Engineer: The binder covers a patch of strands and neighbouring loops on eukaryotic ribosomal protein L14, where valines and a leucine lie among charged side chains. Residue numbers run sequentially along each chain.

The target is: MIHVETKLDVADNSGAIKAQCIKVLRNKKYAQIGDEIVVSIKKARPNKKVKKGEVHRAVVVRTKKEFTRQDGSTIRFKKNEIVIVNQDKEPVGNRIFGPVTYELRLKNYLKIISLSTLII

The starting minibinder, 69 residues long, is: SIEEFLREFRKEYPGMEDKYEMVEGLLEHFEKEGGKMPESHINFLKREMPEVFDDLIKKIREFIKEQNQ

Co-folded model of the target and the binder:
Amino acid sequence: MIHVETKLDVADNSGAIKAQCIKVLRNKKYAQIGDEIVVSIKKARPNKKVKKGEVHRAVVVRTKKEFTRQDGSTIRFKKNEIVIVNQDKEPVGNRIFGPVTYELRLKNYLKIISLSTLII
Amino acid sequence: SIEEFLREFRKEYPGMEDKYEMVEGLLEHFEKEGGKMPESHINFLKREMPEVFDDLIKKIREFIKEQNQ
């Protein structure tokens, strides 16, 4: 489960590698796929848009905790992963690594979907 | 209290719903860290709320000072 202080991996090419959750938005205790959070960047690549120590908005794109779809199937991932976004919920990077889920389309994250190569 | 701070901030600057939650989270973080306010967190506030930042940061500093009395 993703909550305040949870450490997260970053699934984009923004420059951020690892982050830590500061706040889960919309008055939630735990963040699920498609939820927006505020994070601090704990590890980053040099000479990229996002730098170590910065605070950013992010959207959760993959979770270790499984969720169940209406057809009874369940989905979970090995890591809790985020995409760094700006104020308009648009990715800072221009590429998203690994699969994303159709739940992100339902929450209207169309730019995240468009930068992804596989939707499951 | 953080709740009172946000109530007064909301009254003065209405219509900033997601921003109030961000301020709340940062205030909670500052309290947890003993009143320390890292420059990165201050810069986040400036980036997110540039129109009200000067007033907001002044109010936050006053709030933290009162908590340390």
């Amino acid at each position: 489960m993703i909550h305040v202080e949870t450490k997260l991996d970053v699934a984009d090419n923004s420059g951020a590698i690892k982050a830590q959750c500061i706040k889960v938005l919309r008055n939630k205790k735990y963040a699920q796929i498609g939820d927006e959070i505020v994070v601090s960047i704990k590890k980053a690549r040099p000479n990229k848009k996002v730098k170590k120590g910065e605070v950013h908005r992010a959207v959760v794109v993959r979770t270790k905790k499984e969720f169940t779809r209406q057809d009874g199937s369940t989905i979970r991932f090995k890591k809790n992963e985020i995409v760094i976004v700006n104020q308009d919920k648009e990715p800072v990077g221009n590429r998203i690594f690994g699969p994303v889920t159709y739940e992100l389309r339902l929450k209207n994250y169309l730019k995240i979907i468009s930068l992804s190569t596989l939707i499951i | 209290s953080i709740e009172e701070f946000l109530r007064e901030f909301r009254k003065e600057y209405p219509g900033m719903e997601d921003k109030y939650e961000m301020v709340e989270g940062l205030l909670e973080h500052f309290e947890k860290e003993g009143g320390k306010m890292p420059e990165s967190h201050i810069n986040f506030l400036k980036r997110e709320m540039p129109e009200v930042f000067d007033d907001l940061i002044k109010k936050i500093r006053e709030f933290i000072k009162e908590q340390n009395q």

Analyst: Its second and third helices face that patch. Every structure and outcome here is computed, and nothing is measured. Each mutant is compared with the incumbent, the best design so far.

Engineer: What are the binder swaps K19Y and E48Y together likely to do to binding?

Analyst: Likely diminish it. K19, on helix 2, sits near the like-charged R57 of the target. E48, on helix 3, forms a salt bridge with R57 and rests against the target's Q87. The mutant has no reliable placement, and neither tyrosine can be blamed individually.

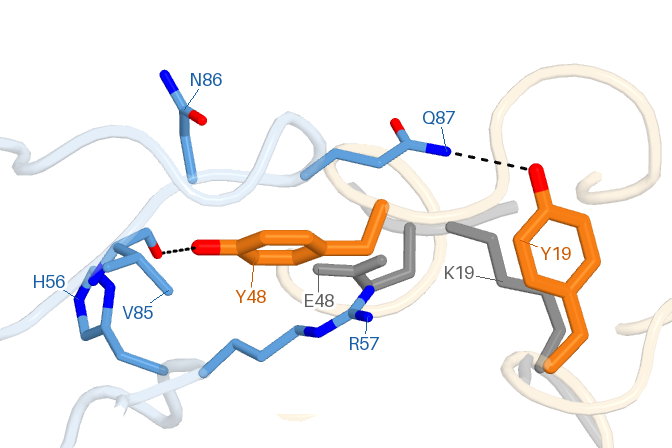
E48Y and K19Y near the target's R57 and Q87, with old side chains gray, new ones orange and target residues blue. Only one of the repeated predictions is pictured each time, with dashes for its possible hydrogen bonds; only those that persist from model to model count as bonds in the text.

Engineer: If we make E48K, do we lose affinity?

Analyst: Yes, predicted affinity falls sharply, and the binding position becomes uncertain. Lysine brings a positive charge where glutamate paired with the target's R57, so repulsion is a plausible cause.

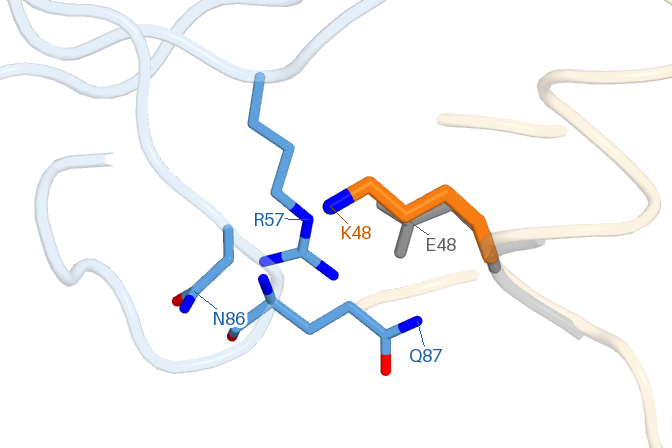
E48K laid onto the incumbent's pose, beside the target's R57, N86 and Q87.

Engineer: Characterise the effect of E48L on binding.

Analyst: Neutral: modelled binding is about unaltered. Leucine gives up the salt bridge and only grazes the target's Q87. Elsewhere, the binder's L26, H29 and F44 gain contact with the target's V55, I22 and R57 respectively, while its D18 and K19 no longer sit near like charges. Those changes may compensate. The incumbent stays.

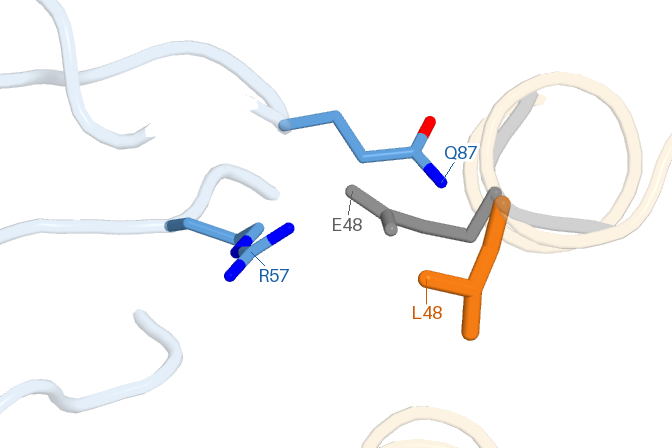
E48L with the target's R57 and Q87.

Engineer: Should E48D go into the affinity-maturation round?

Analyst: No; it is predicted to undermine binding, and no dependable pose emerges. Aspartate keeps the charge but is one carbon shorter. Since leucine is tolerated, reach and packing against the target's R57 and Q87 may matter more than negative charge alone.

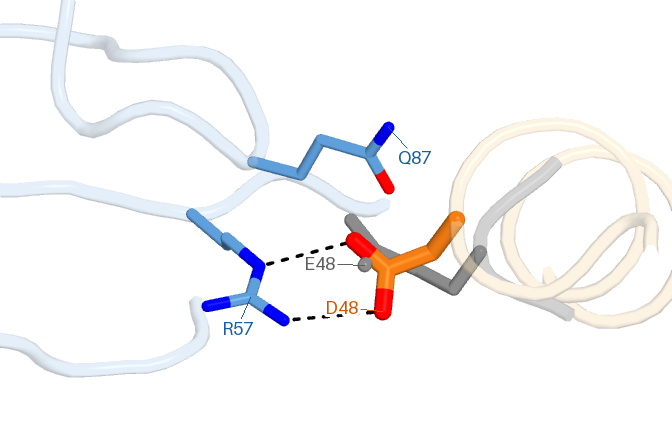
E48D with the target's R57 and Q87.

Engineer: Is binding enhanced by E21P with F44Y?

Analyst: No, it is greatly diminished in the prediction, with no settled placement. The binder's E21, on helix 2, lies against the target's L25 and R26 and hydrogen-bonds to the backbone of R26 and N27. Its F44, on helix 3, covers the target's V38, V55 and H56. Proline could distort the helix, or tyrosine's hydroxyl could fit poorly on that largely nonpolar surface.

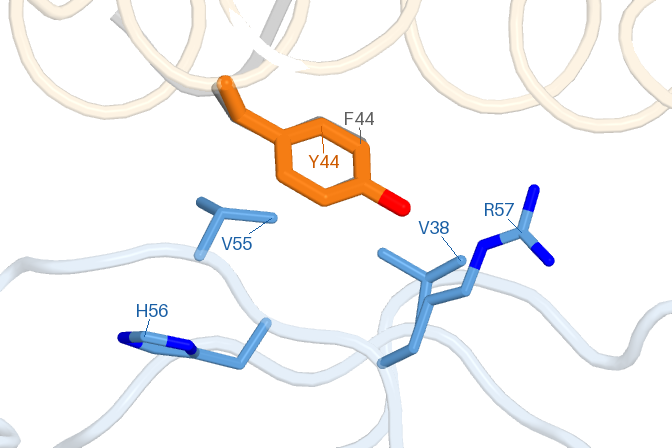
F44Y against the target's V38, V55, H56 and R57.

Engineer: Indicate whether E21K with E48V raises, lowers or preserves binding.

Analyst: It lowers predicted binding substantially, leaving the pose unresolved. Lysine brings positive charge toward the target's R26, while short, branched valine cannot pair with its R57. Either could contribute.

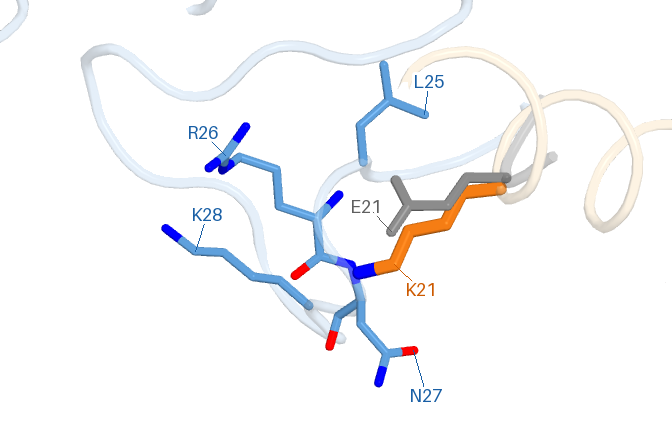
E21K laid onto the incumbent's pose, by the target's L25, R26 and N27.

Engineer: What's E21Q likely to do to binding?

Analyst: Likely nothing. Glutamine keeps the contacts with the target's L25 and R26 and the hydrogen bonds to the loop backbone, and also leans on N27. Shape and hydrogen bonding seem to matter more here than charge. The swap is not carried forward.

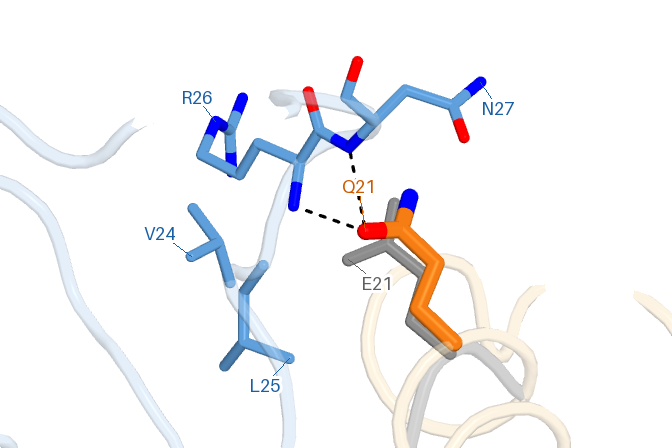
E21Q beside the target's L25, R26 and N27.

Engineer: If we make E28D, do we lose affinity?

Analyst: No, computed affinity is roughly kept. The binder's E28, on helix 2, forms a salt bridge with the target's K23, whereas the shorter aspartate makes no lasting contact. The bridge looks dispensable, perhaps because the binder's E24 also pairs with K23. The incumbent keeps E28.

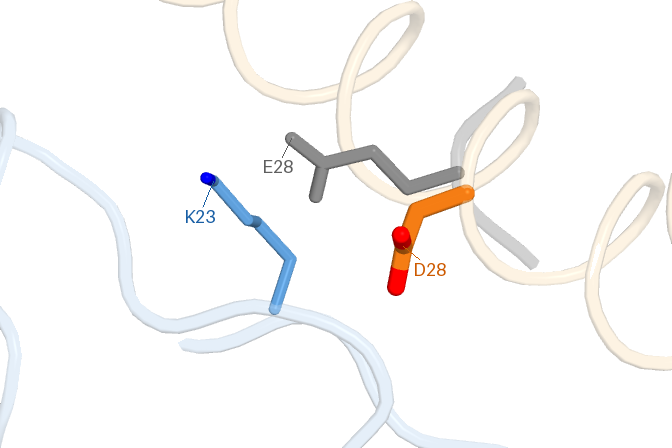
E28D near the target's K23.

Engineer: Characterise the effect of S40A with F44W.

Analyst: Unfavourable: predicted binding suffers, and the placement is unreliable. Alanine cannot make the hydrogen bond from the binder's S40, on helix 3, to the backbone of the target's G53. Tryptophan may be too bulky over the target's V38 and V55. Their effects cannot be separated.

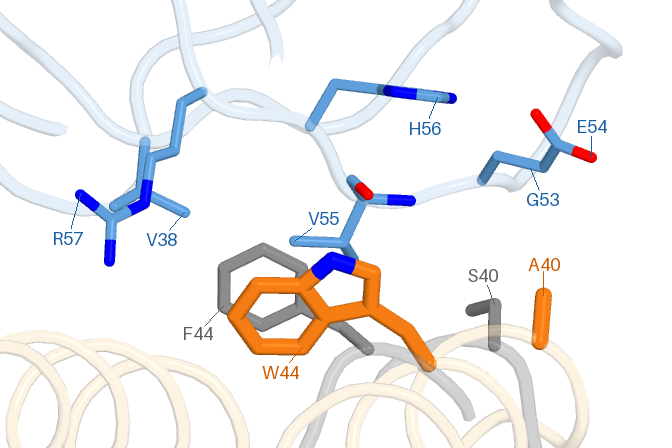
F44W and S40A facing the target's V38 and its strand from G53 to R57.

Engineer: Should K32H with E48R go into the maturation round?

Analyst: No; the pair seems to undermine predicted binding badly, with no trustworthy pose. Mostly neutral histidine is a poor replacement for K32, on helix 2, in its salt bridge with the target's E5. Arginine puts positive charge near the target's R57, much as E48K does, which might suffice for the loss.

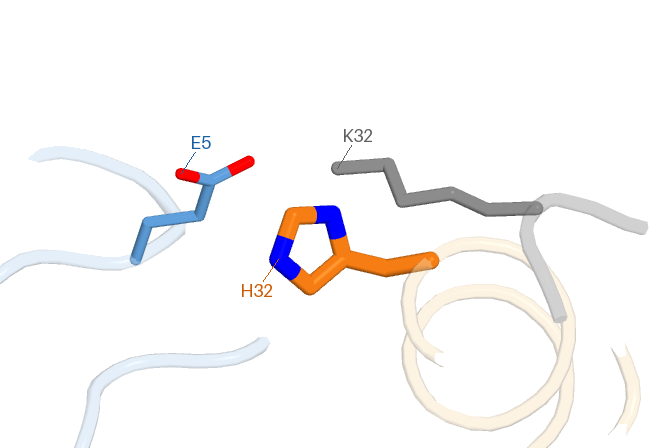
K32H near the target's E5.

Engineer: Is binding enhanced by D18F with E48N?

Analyst: No, modelled binding is much diminished, and the binder finds no clear position. Phenylalanine removes the charge of D18, on helix 2, from beside the target's acidic E36, but adds bulk. Asparagine offers the target's R57 neither glutamate's reach nor its charge. Each swap's share is unknown.

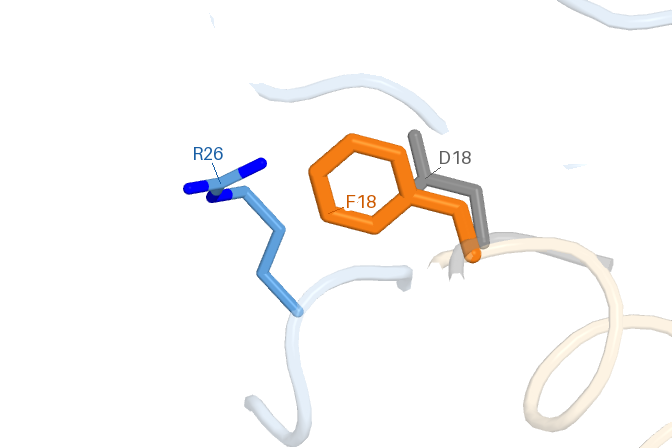
D18F laid onto the incumbent's pose, near the target's R26.

Engineer: Indicate whether G25R with K32I raises, lowers or preserves binding.

Analyst: It lowers expected binding heavily, and the pose is in doubt. The binder's G25, on helix 2, just brushes the target's I22 and K23, so arginine could crowd them and repel the lysine. Isoleucine also rules out the salt bridge to the target's E5.

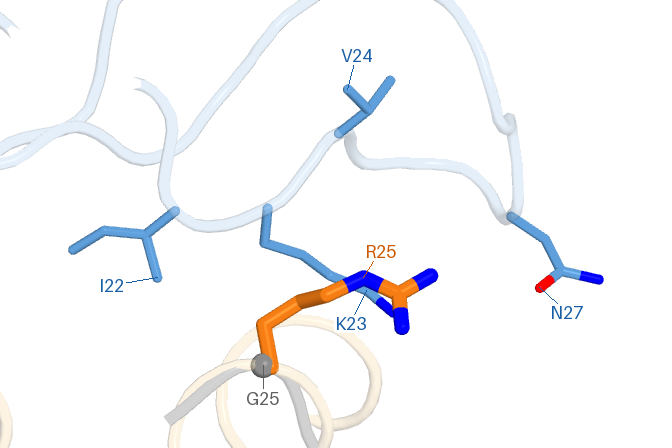
G25R laid onto the incumbent's pose, by the target's I22, K23, V24 and N27.

Engineer: What are M22I and K58R together likely to do?

Analyst: Likely enhance binding a great deal. The binder's M22, on helix 2, nestles against the target's L25, V38 and R57; isoleucine touches them only lightly, and the binder's D18 gains a salt bridge with R57. The more compact side chain may make room for that pairing. Position 58, on helix 4, has no persistent target contact before or after, but neither swap is tested alone. Both go into the new incumbent.

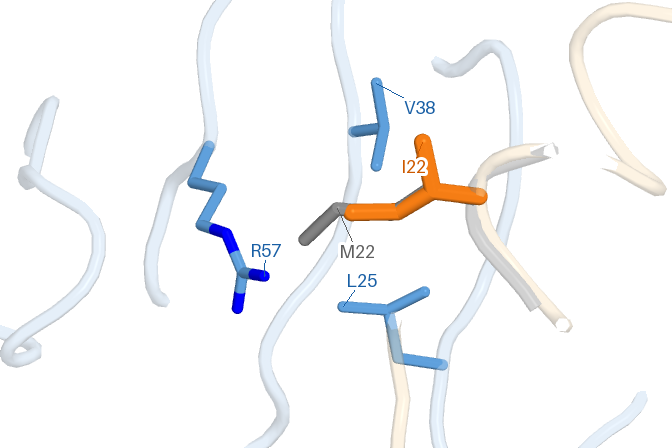
M22I facing the target's L25, V38 and R57.

Engineer: If we make E24Y, do we lose affinity?

Analyst: Yes, predicted affinity falls. Tyrosine merely skims the target's K23, where glutamate on helix 2 forms a salt bridge. The binder's E28 loses its bridge to K23 too, and its R47 and E48 lose their contacts with the target's Q87. This suggests E24 helps seat the wider interface.

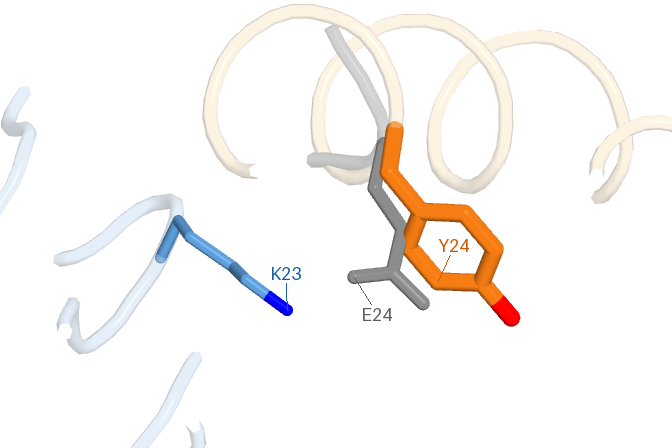
E24Y beside the target's K23.

Engineer: Characterise the effect of E48A.

Analyst: Strongly unfavourable: computed binding suffers, and no credible pose remains. Alanine lacks both the charge to pair with the target's R57 and the bulk that may let leucine substitute near Q87.

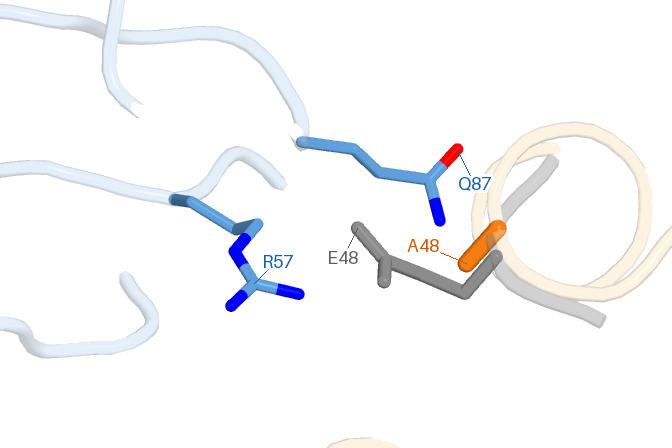
E48A with the target's R57 and Q87.

Engineer: Should S40G go into the maturation round?

Analyst: Yes; it seems to boost predicted binding greatly. Glycine gives up serine's hydrogen bond to the target's G53 and makes only glancing contact with G53, E54 and V55. The contacts don't explain the gain, though removing the side chain may let helix 3 sit more comfortably against the strand. This mutant becomes the incumbent.

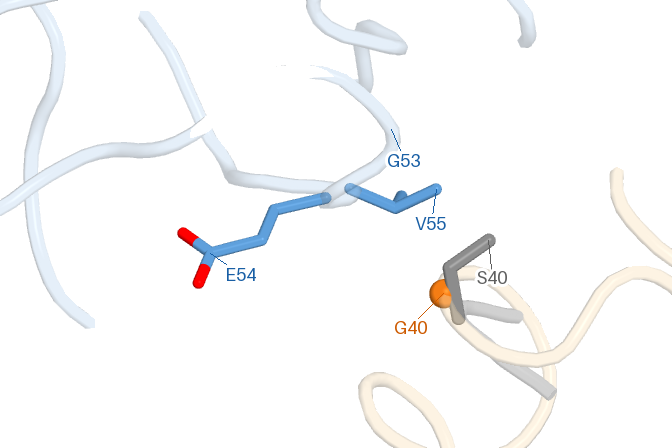
S40G facing the target's G53, E54 and V55.

Engineer: Is binding enhanced by D18E with E51D?

Analyst: No, it is predicted to be diminished. Like aspartate, glutamate at 18 pairs with the target's R57 and sits near its E36, and it adds contact with the target's L25. Position 51, on helix 4, makes no sustained contact either way. Nothing in these contacts accounts for the drop.

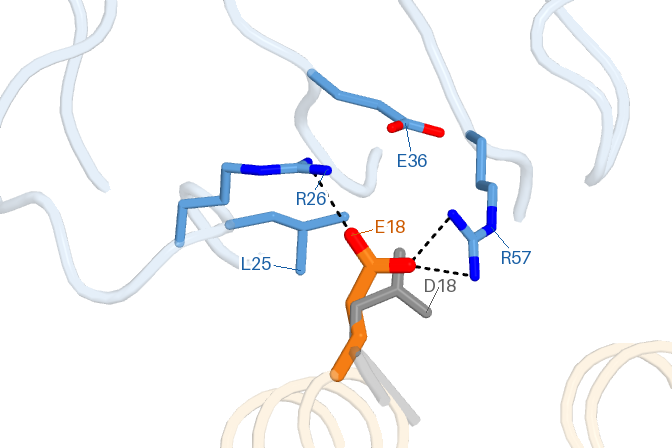
D18E among the target's L25, R26, E36 and R57.

Engineer: Indicate whether D18E with K59L raises, lowers or preserves binding.

Analyst: It lowers modelled binding. E18 makes the same contacts as in the previous mutant, position 59 on helix 4 has no regular contact before or after, and the binder's H29 gains contact with the target's I22. D18E is common to both losses, so its extra length is suspect, though it is never isolated.

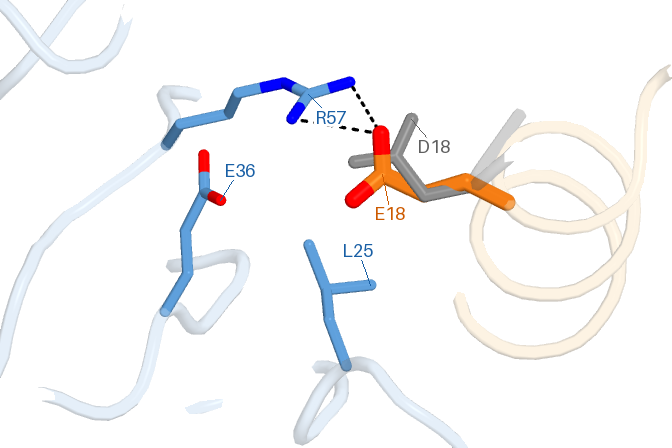
D18E with the target's L25, E36 and R57.

Engineer: Which design comes out best overall?

Analyst: The one carrying M22I, K58R and S40G, predicted to bind far better than the start, with a confidently modelled interface.

Its sequence is: SIEEFLREFRKEYPGMEDKYEIVEGLLEHFEKEGGKMPEGHINFLKREMPEVFDDLIRKIREFIKEQNQ

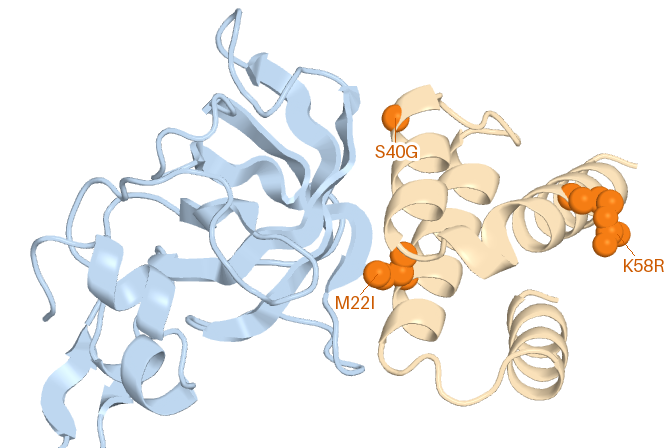
The final complex, with the target pale blue, the binder pale orange and the side chains that differ from the start as orange spheres.

Engineer: So what does this target want from a binder?

Analyst: On helix 3, the predictions favor glycine at 40 and glutamate at 48, reaching the target's R57 and Q87. Leucine is tolerated at 48 in the starting design, but lysine, aspartate and alanine are to be avoided. The binder's H41 and F44 cover the surface around the target's V55, and its R47 hydrogen-bonds to V55's backbone and to Q87. Larger rings at 44 lose, though only tested alongside other swaps.

On helix 2, they favor glutamate or glutamine at 21 for the target's loop backbone, glutamate at 24 for its K23, and probably the short aspartate at 18 for its R57. Isoleucine at 22 is favored in combination with R58. Position 28 tolerates a shorter acid. Keeping the small G25, and K32 opposite the target's E5, is prudent, although the evidence there comes only from paired swaps.